# Editing a nanobody against an Sm domain protein

The starting design is a 118-residue nanobody set against the strands of an Sm domain-containing protein from Trichonephila clavata. All structures and binding effects here are computed, not measured.

Target sequence: MSATVDNVPIVNPRPFLRSLVGKWVIMKLKWGLTLKGRLVISDQYVNIQLDLVEIYDGETLLSHTHTILIRCNSMVYIHELHDEECEKIVSNWQSRGEFHEIQQQG

Starting nanobody: QVQLQESGGGLVQAGGSLRLSCAASAADIIFNFMGWYRQAPGKERAAAAAANPDGTTNAADSVKGRFTISRDNAKNTVYLQMNSLKPEDTAVYYCAALDTSLDIDMYWGQGTQVTVSS

A model of the two together, with the target as the first chain:
Amino acid sequence: MSATVDNVPIVNPRPFLRSLVGKWVIMKLKWGLTLKGRLVISDQYVNIQLDLVEIYDGETLLSHTHTILIRCNSMVYIHELHDEECEKIVSNWQSRGEFHEIQQQG
Amino acid sequence: QVQLQESGGGLVQAGGSLRLSCAASAADIIFNFMGWYRQAPGKERAAAAAANPDGTTNAADSVKGRFTISRDNAKNTVYLQMNSLKPEDTAVYYCAALDTSLDIDMYWGQGTQVTVSS
């Protein structure tokens, strides 16, 4: 059972997921990991590609990677990151020297 | 099937050192990260350190500066060098590996006991 408490609909994910393309999101996986990244693609089978991804367990950063593919059955919930969280993830990638002005151009 | 085999746990005096090793049985897989979690008595399992394939690492604040993680991609093996050990480091240490090739899958070892005596 999903543990979401944010009033985010869990019944019809496709229009909601399409609305998130291009935005920074937070996604909870069934195993307890949390992904923060930019939603690039959502296909007809609700497969999701994230870009500029940080992988967390609780508050502990475990990993970062440029691209990750998530199949729909692995996701517990997804929603847009708030502005303060977006600033933090962008700052983290900038400090690694691997984030450039792509957001401003596209 | 992916299997993770830990070794190197044991009993050590406070201030001492231990080195943990974990080898994955699936040499064909390049895991997104390989790392270590620990579970102290009466506490939940928590991430301690992780290493990416490119050699970058992350560690929980509680172990930064004392634990160093390293990874040998050719052997699909991760190592945790634990220095300046404290009694609060006493825990079962679990190897973990994340595969992101098709589906996201998390694999766990059986755990190895580390006991730090005062």
């Amino acid at each position: 059972m999903s543990a979401t408490v944010d009033n985010v609909p869990i019944v019809n994910p496709r229009p909601f997921l399409r609305s998130l393309v291009g935005k920074w999101v937070i996604m909870k996986l069934k195993w307890g990991l949390t992904l923060k990244g930019r939603l690039v693609i959502s296909d007809q089978y609700v497969n999701i590609q994230l870009d500029l991804v940080e992988i967390y367990d609780g508050e502990t950063l475990l990993s970062h990677t440029h691209t990750i593919l998530i199949r729909c059955n692995s996701m517990v919930y997804i929603h847009e990151l708030h502005d303060e969280e977006c600033e933090k993830i962008v700052s983290n990638w900038q400090s690694r020297g691997e984030f450039h002005e792509i957001q401003q151009q596209g | 099937q992916v299997q993770l085999q830990e070794s190197g746990g044991g009993l050590v005096q406070a201030g001492g050192s231990l080195r943990l090793s974990c080898a994955a049985s699936a040499a064909d897989i390049i895991f997104n990260f390989m790392g270590w979690y620990r579970q102290a008595p009466g506490k939940e399992r928590a991430a301690a350190a992780a290493a990416n394939p490119d050699g970058t690492t992350n560690a929980a604040d509680s172990v930064k500066g004392r634990f160093t993680i390293s990874r040998d991609n050719a052997k699909n093996t991760v190592y945790l060098q634990m220095n300046s050990l404290k009694p609060e480091d006493t825990a079962v240490y679990y190897c973990a590996a994340l595969d992101t090739s098709l589906d996201i899958d998390m694999y766990w070892g059986q755990g190895t006991q580390v006991t730090v005596s005062s």

Numbering is sequential along each chain, not by an antibody scheme. The binder's CDR1 loop (N32, F33) and CDR2 loop (A50, N52, N58) gather around target L61, L62 and S63. Framework residues Y37 and A47 meet target D57 and T60, respectively. In CDR3, L98 rests on target L33 and I55, T100 on target I68, and I104 on target L29, W31 and I70, while D103 forms a salt bridge with target R71.

Each design is made from and compared with the baseline, the best design so far.

## Design 1: F33P+N58L

The predicted interface for F33P+N58L is far worse than the baseline's. Before the edits, binder F33 lies against target L62 and S63, and binder N58 touches target L61 and L62, hydrogen bonding to the latter's backbone. Afterward the binder cannot be placed reliably. Proline removes an aromatic ring and leucine's side chain cannot hydrogen bond, so either may be responsible. Neither is kept.

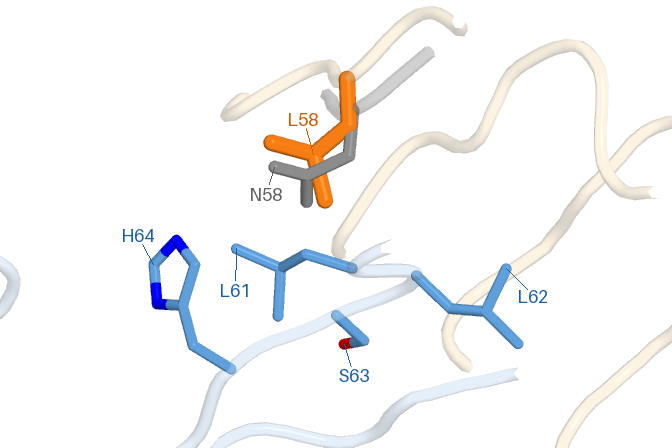
Binder edit N58L near target L61, L62, S63 and H64, with the old side chain gray, the new one orange and target residues blue. The close-ups each come from a single predicted structure, whose polar contacts are dashed; a bond that most other predictions lack is treated as absent in the text.

## Design 2: L98K+D105E

L98K+D105E is a large predicted setback. In the baseline, binder L98 covers hydrophobic target L33 and I55, whereas binder D105 only grazes target W31. No dependable arrangement emerges for the edited complex. Burying lysine's charge is a plausible cause, though the two edits are not separated. The baseline stands.

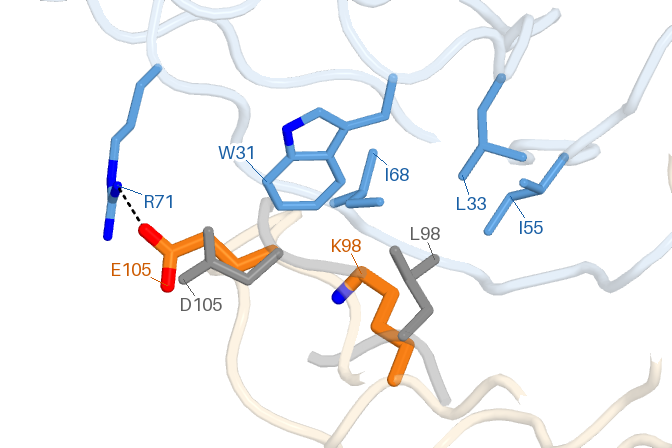
Binder edits L98K+D105E with target W31, L33, I55, I68 and R71.

## Design 3: S101G+M106F

Modelling suggests that S101G+M106F enhances recognition of the target. CDR3 position 101 makes no lasting contact as serine or glycine. Binder M106 only brushes target L33, but F106 packs against both W31 and L33, while binder I104 loses target L29. Better cover of this hydrophobic patch may explain the gain, although glycine could contribute through loop shape. Both edits enter the baseline.

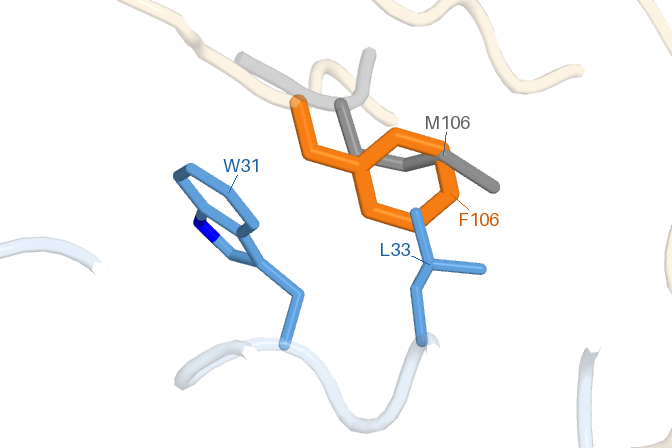
Binder edit M106F beside target W31 and L33.

## Design 4: F33P+N52V

The binder bearing F33P+N52V is expected to hold the target far less well than the baseline. Binder F33 by now touches target L33, L62 and S63, and binder N52 hydrogen bonds to S63. The edited binder finds no convincing position. Losing the ring, constraining CDR1 with proline or removing CDR2's polar amide could each matter. Both edits are dropped.

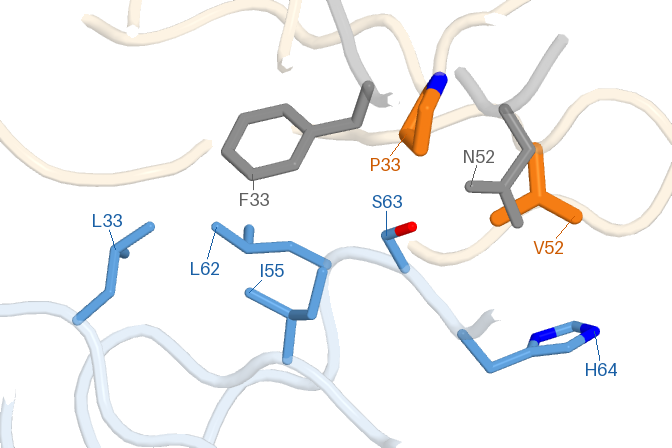
Binder edits F33P+N52V with target L33, I55, L62, S63 and H64.

## Design 5: T100I

The computed interface for T100I is much worse than the baseline's. Both side chains at this CDR3 position pack against target I68. The losses appear in CDR1, where N32 gives up its hydrogen bond to target S63 and F33 leaves target L33. The bulkier isoleucine may shift how the binder sits. T100 stays.

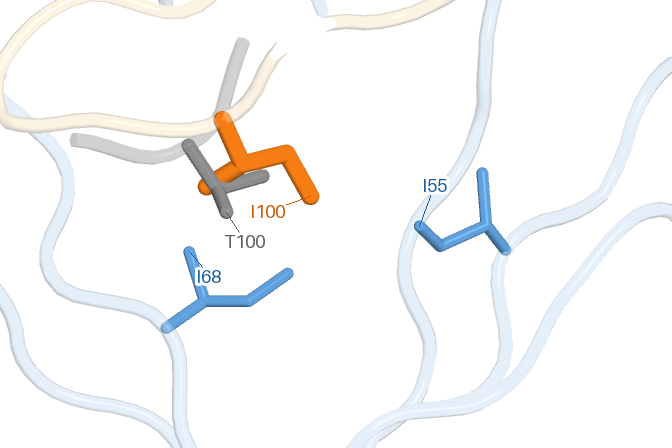
Binder edit T100I near target I55 and I68.

## Design 6: F33G+L102E

F33G+L102E amounts to a major setback in the prediction. It strips away the binder ring that lies on target L33, L62 and S63, and adds a charge at CDR3 position 102, whose backbone hydrogen bonds to target R71 in the baseline. The new placement is too uncertain to read. Lost aromatic packing is a reasonable suspect, but glutamate may share the blame. Neither edit is retained.

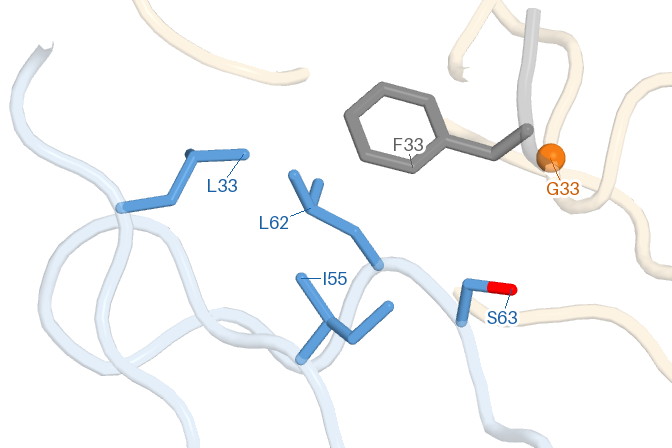
Binder edit F33G with target L33, I55, L62 and S63.

## Design 7: G101K

The model suggests that G101K severely hinders recognition. Neither residue at this CDR3 position contacts the target steadily, and the only loss is between binder F33 and target L33. The contacts do not explain so large an effect. G101 remains.

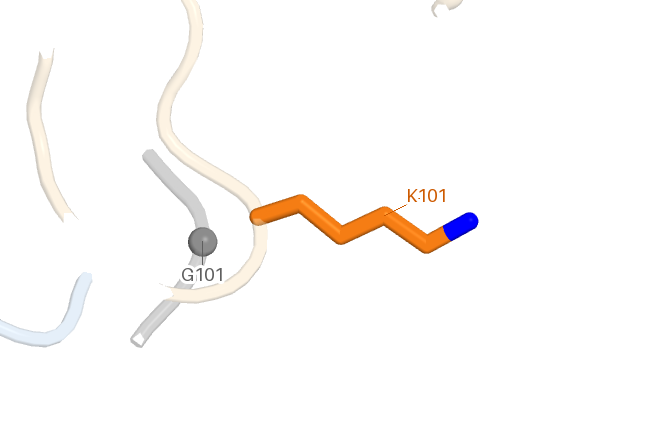
Binder edit G101K, with no target residue close enough to draw.

## Design 8: F106L

With F106L, the binder is predicted to stick about as well as the baseline. Leucine reaches target W31 and L33 just as phenylalanine does, which suggests that this CDR3 position needs a well-fitting hydrophobic group but not necessarily a ring. The baseline keeps F106.

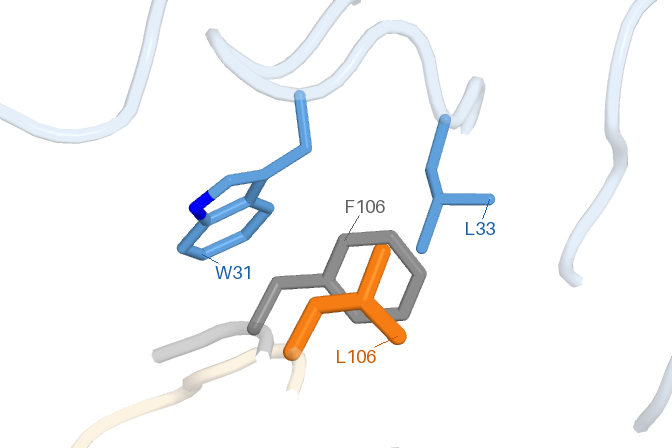
Binder edit F106L beside target W31 and L33.

## Design 9: I104A

The modelled interface for I104A is better than the baseline's. Binder I104 packs against target W31. A104 keeps that contact, adds target I68 and makes a backbone-to-backbone hydrogen bond with target L69. The smaller side chain may let CDR3 approach the target strand more closely. In the framework, A47 gains packing and a backbone hydrogen bond with target D57, while Y37 loses its bond to that residue. I104A is carried forward.

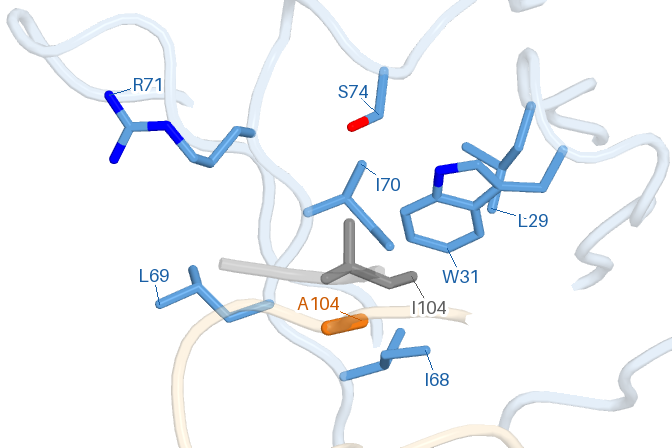
Binder edit I104A among target L29, W31, I68, L69, I70 and R71.

## Design 10: L98Y+D103K

L98Y+D103K is computed to be a severe setback. Tyrosine puts a larger group where binder L98 fits against target L33 and I55, and lysine reverses the charge that pairs binder D103 with target R71. With no trustworthy structure for the result, crowding and repulsion both remain possible explanations. The baseline is unchanged.

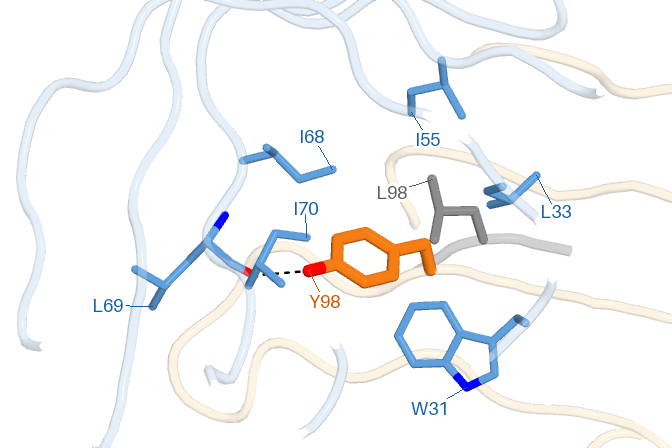
Binder edit L98Y with target W31, L33, I55, I68, L69 and I70.

## Design 11: N52Q

Modelling indicates that N52Q improves recognition. In CDR2, N52 packs against target S63 and hydrogen bonds to it. Q52 preserves both interactions and also bonds to target H64. Glutamine carries the same amide on a chain one carbon longer, and that reach probably accounts for the gain. Q52 joins the baseline.

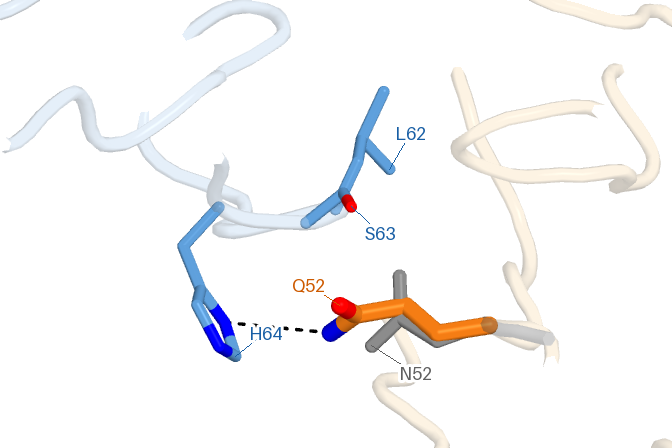
Binder edit N52Q near target L62, S63 and H64.

## Design 12: L102I

The binder carrying L102I is expected to bind about as well as the baseline. Either side chain at this CDR3 position only skims target L69, so moving its branch point presumably changes little. L102 is retained.

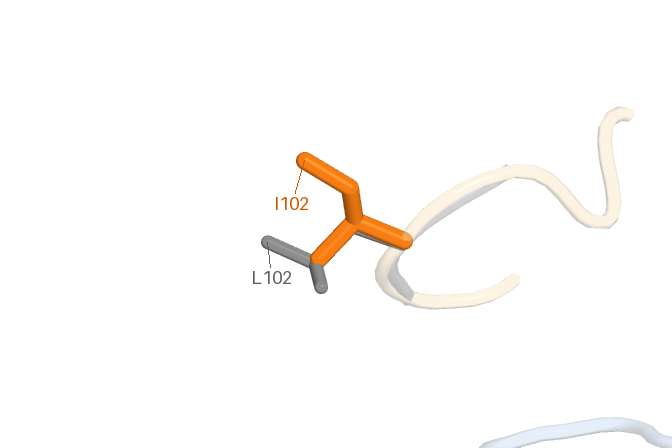
Binder edit L102I, with no target residue near enough to show.

## Design 13: L98G

The predicted interface for L98G falls far below the baseline's. Glycine loses leucine's packing against target L33 and I55 and has no stable contact of its own. Elsewhere, binder L102 gains target R71 and binder A47 loses packing with target D57. This single edit isolates position 98, and an unfilled hydrophobic space is the likely cost. L98 stays.

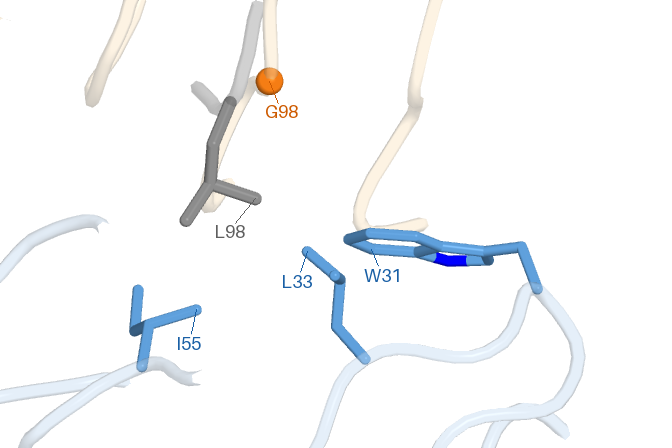
Binder edit L98G with target W31, L33 and I55.

## Design 14: N32S

N32S is a predicted setback. In CDR1, N32 hydrogen bonds to target S63 and the backbone of target H64, whereas S32 manages only a backbone hydrogen bond with S63. Binder Q52 also loses its bond to S63, and binder A47 its packing with target D57. Serine seems too short to sustain this polar network, and the edit is dropped.

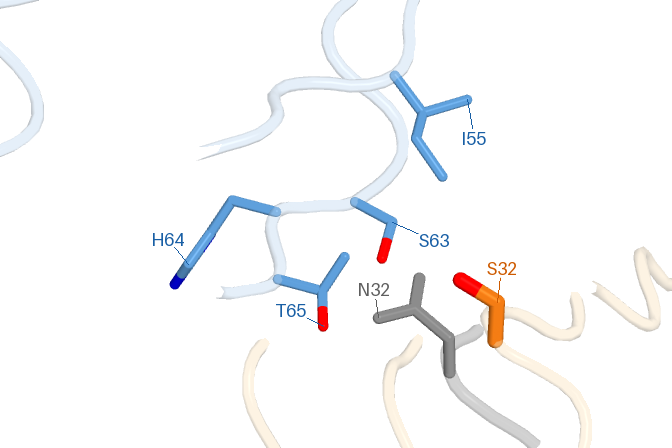
Binder edit N32S near target I55, S63, H64 and T65.

## Design 15: A59P

The model suggests that A59P leaves recognition essentially unchanged. At the end of CDR2, A59 makes only glancing contact with target T60, and proline makes none that persists. There appears to be little to lose here. The baseline keeps A59.

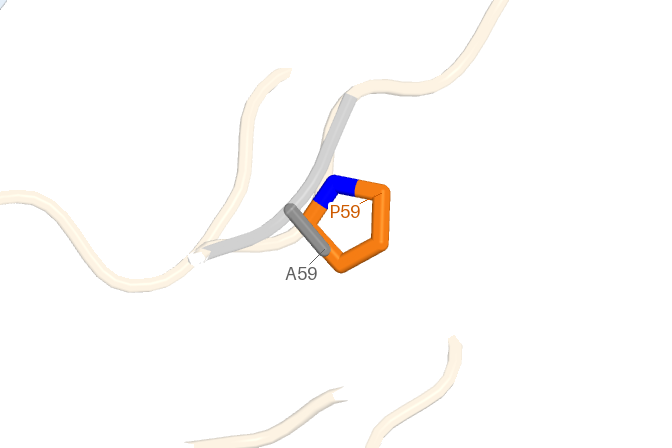
Binder edit A59P, with no target residue within drawing range.

## Design 16: F106R

The binder bearing F106R is predicted to stick less well than the baseline. Arginine still packs against target L33, bonds to the backbone of target W31 and forms a salt bridge with target D57, but loses the packing on W31. Binder L102 and D103 gain contacts, while binder F33, A47 and Q52 lose interactions with target L33, D57 and S63, respectively. The new polar bonds may not repay those losses and the cost of taking a charge out of water. F106 remains.

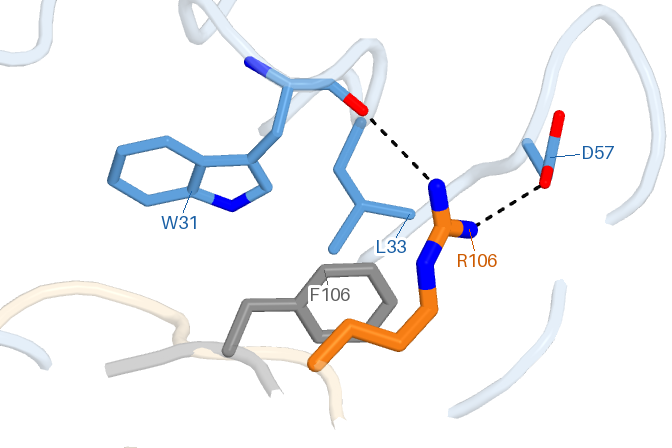
Binder edit F106R with target W31, L33 and D57.

## Design 17: A104I

The computed interface for A104I is about equal to the baseline's. Isoleucine keeps target W31 and gains L29, but gives up target I68 and the backbone bond to L69. Binder F33 also loses target L33. Alanine's earlier advantage therefore does not recur with binder Q52 present, and the contacts do not say why. A104 stays.

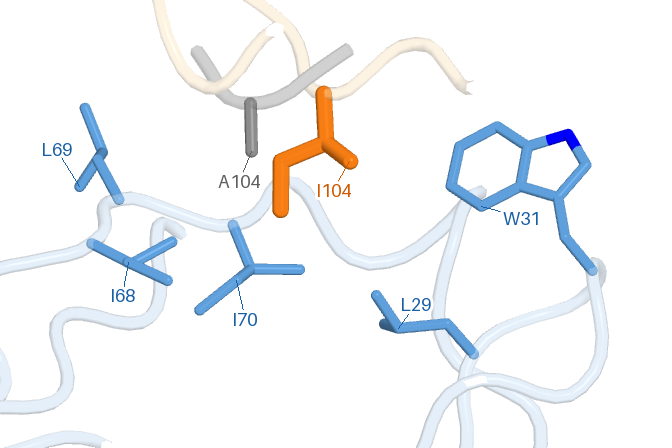
Binder edit A104I among target L29, W31, I68, L69 and I70.

## The final design: N52Q+S101G+I104A+M106F

Design 11 is the best overall. Its interface is modelled with confidence and is predicted to be far better than the starting one.

Final nanobody: QVQLQESGGGLVQAGGSLRLSCAASAADIIFNFMGWYRQAPGKERAAAAAAQPDGTTNAADSVKGRFTISRDNAKNTVYLQMNSLKPEDTAVYYCAALDTGLDADFYWGQGTQVTVSS

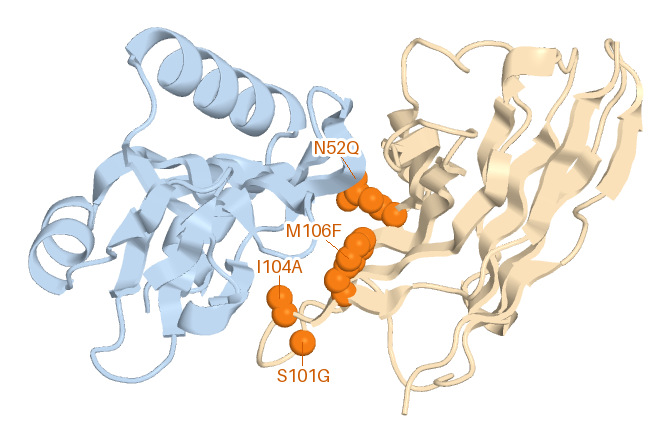
The whole final complex, with the target pale blue, the binder pale orange and side chains that differ from the start as orange spheres.

## What this target wants from a binder

The predictions favor hydrophobic cover over target W31, L33 and I55, supplied by leucine at binder position 98 and phenylalanine or leucine at 106. Binder F33 links target L33 to L62 and S63. Every design replacing it fares far worse, although each carries a second edit.

Around target S63 and H64, they favor amides with enough reach: asparagine at binder position 32 and glutamine at 52. Binder Y37, N58 and D103 also meet the target in the final model, at D57, L62 and R71 respectively, but none is tested alone. At binder position 104, alanine permits a backbone bond to target L69, though isoleucine does about as well in the final setting. The peripheral edits A59P and L102I are tolerated.

The predictions argue against removing the binder's L98 side chain, shortening N32 to serine, enlarging T100 to isoleucine, or placing lysine at 101 or arginine at 106. They favor edits that add contacts while leaving both the hydrophobic cover and the polar network intact.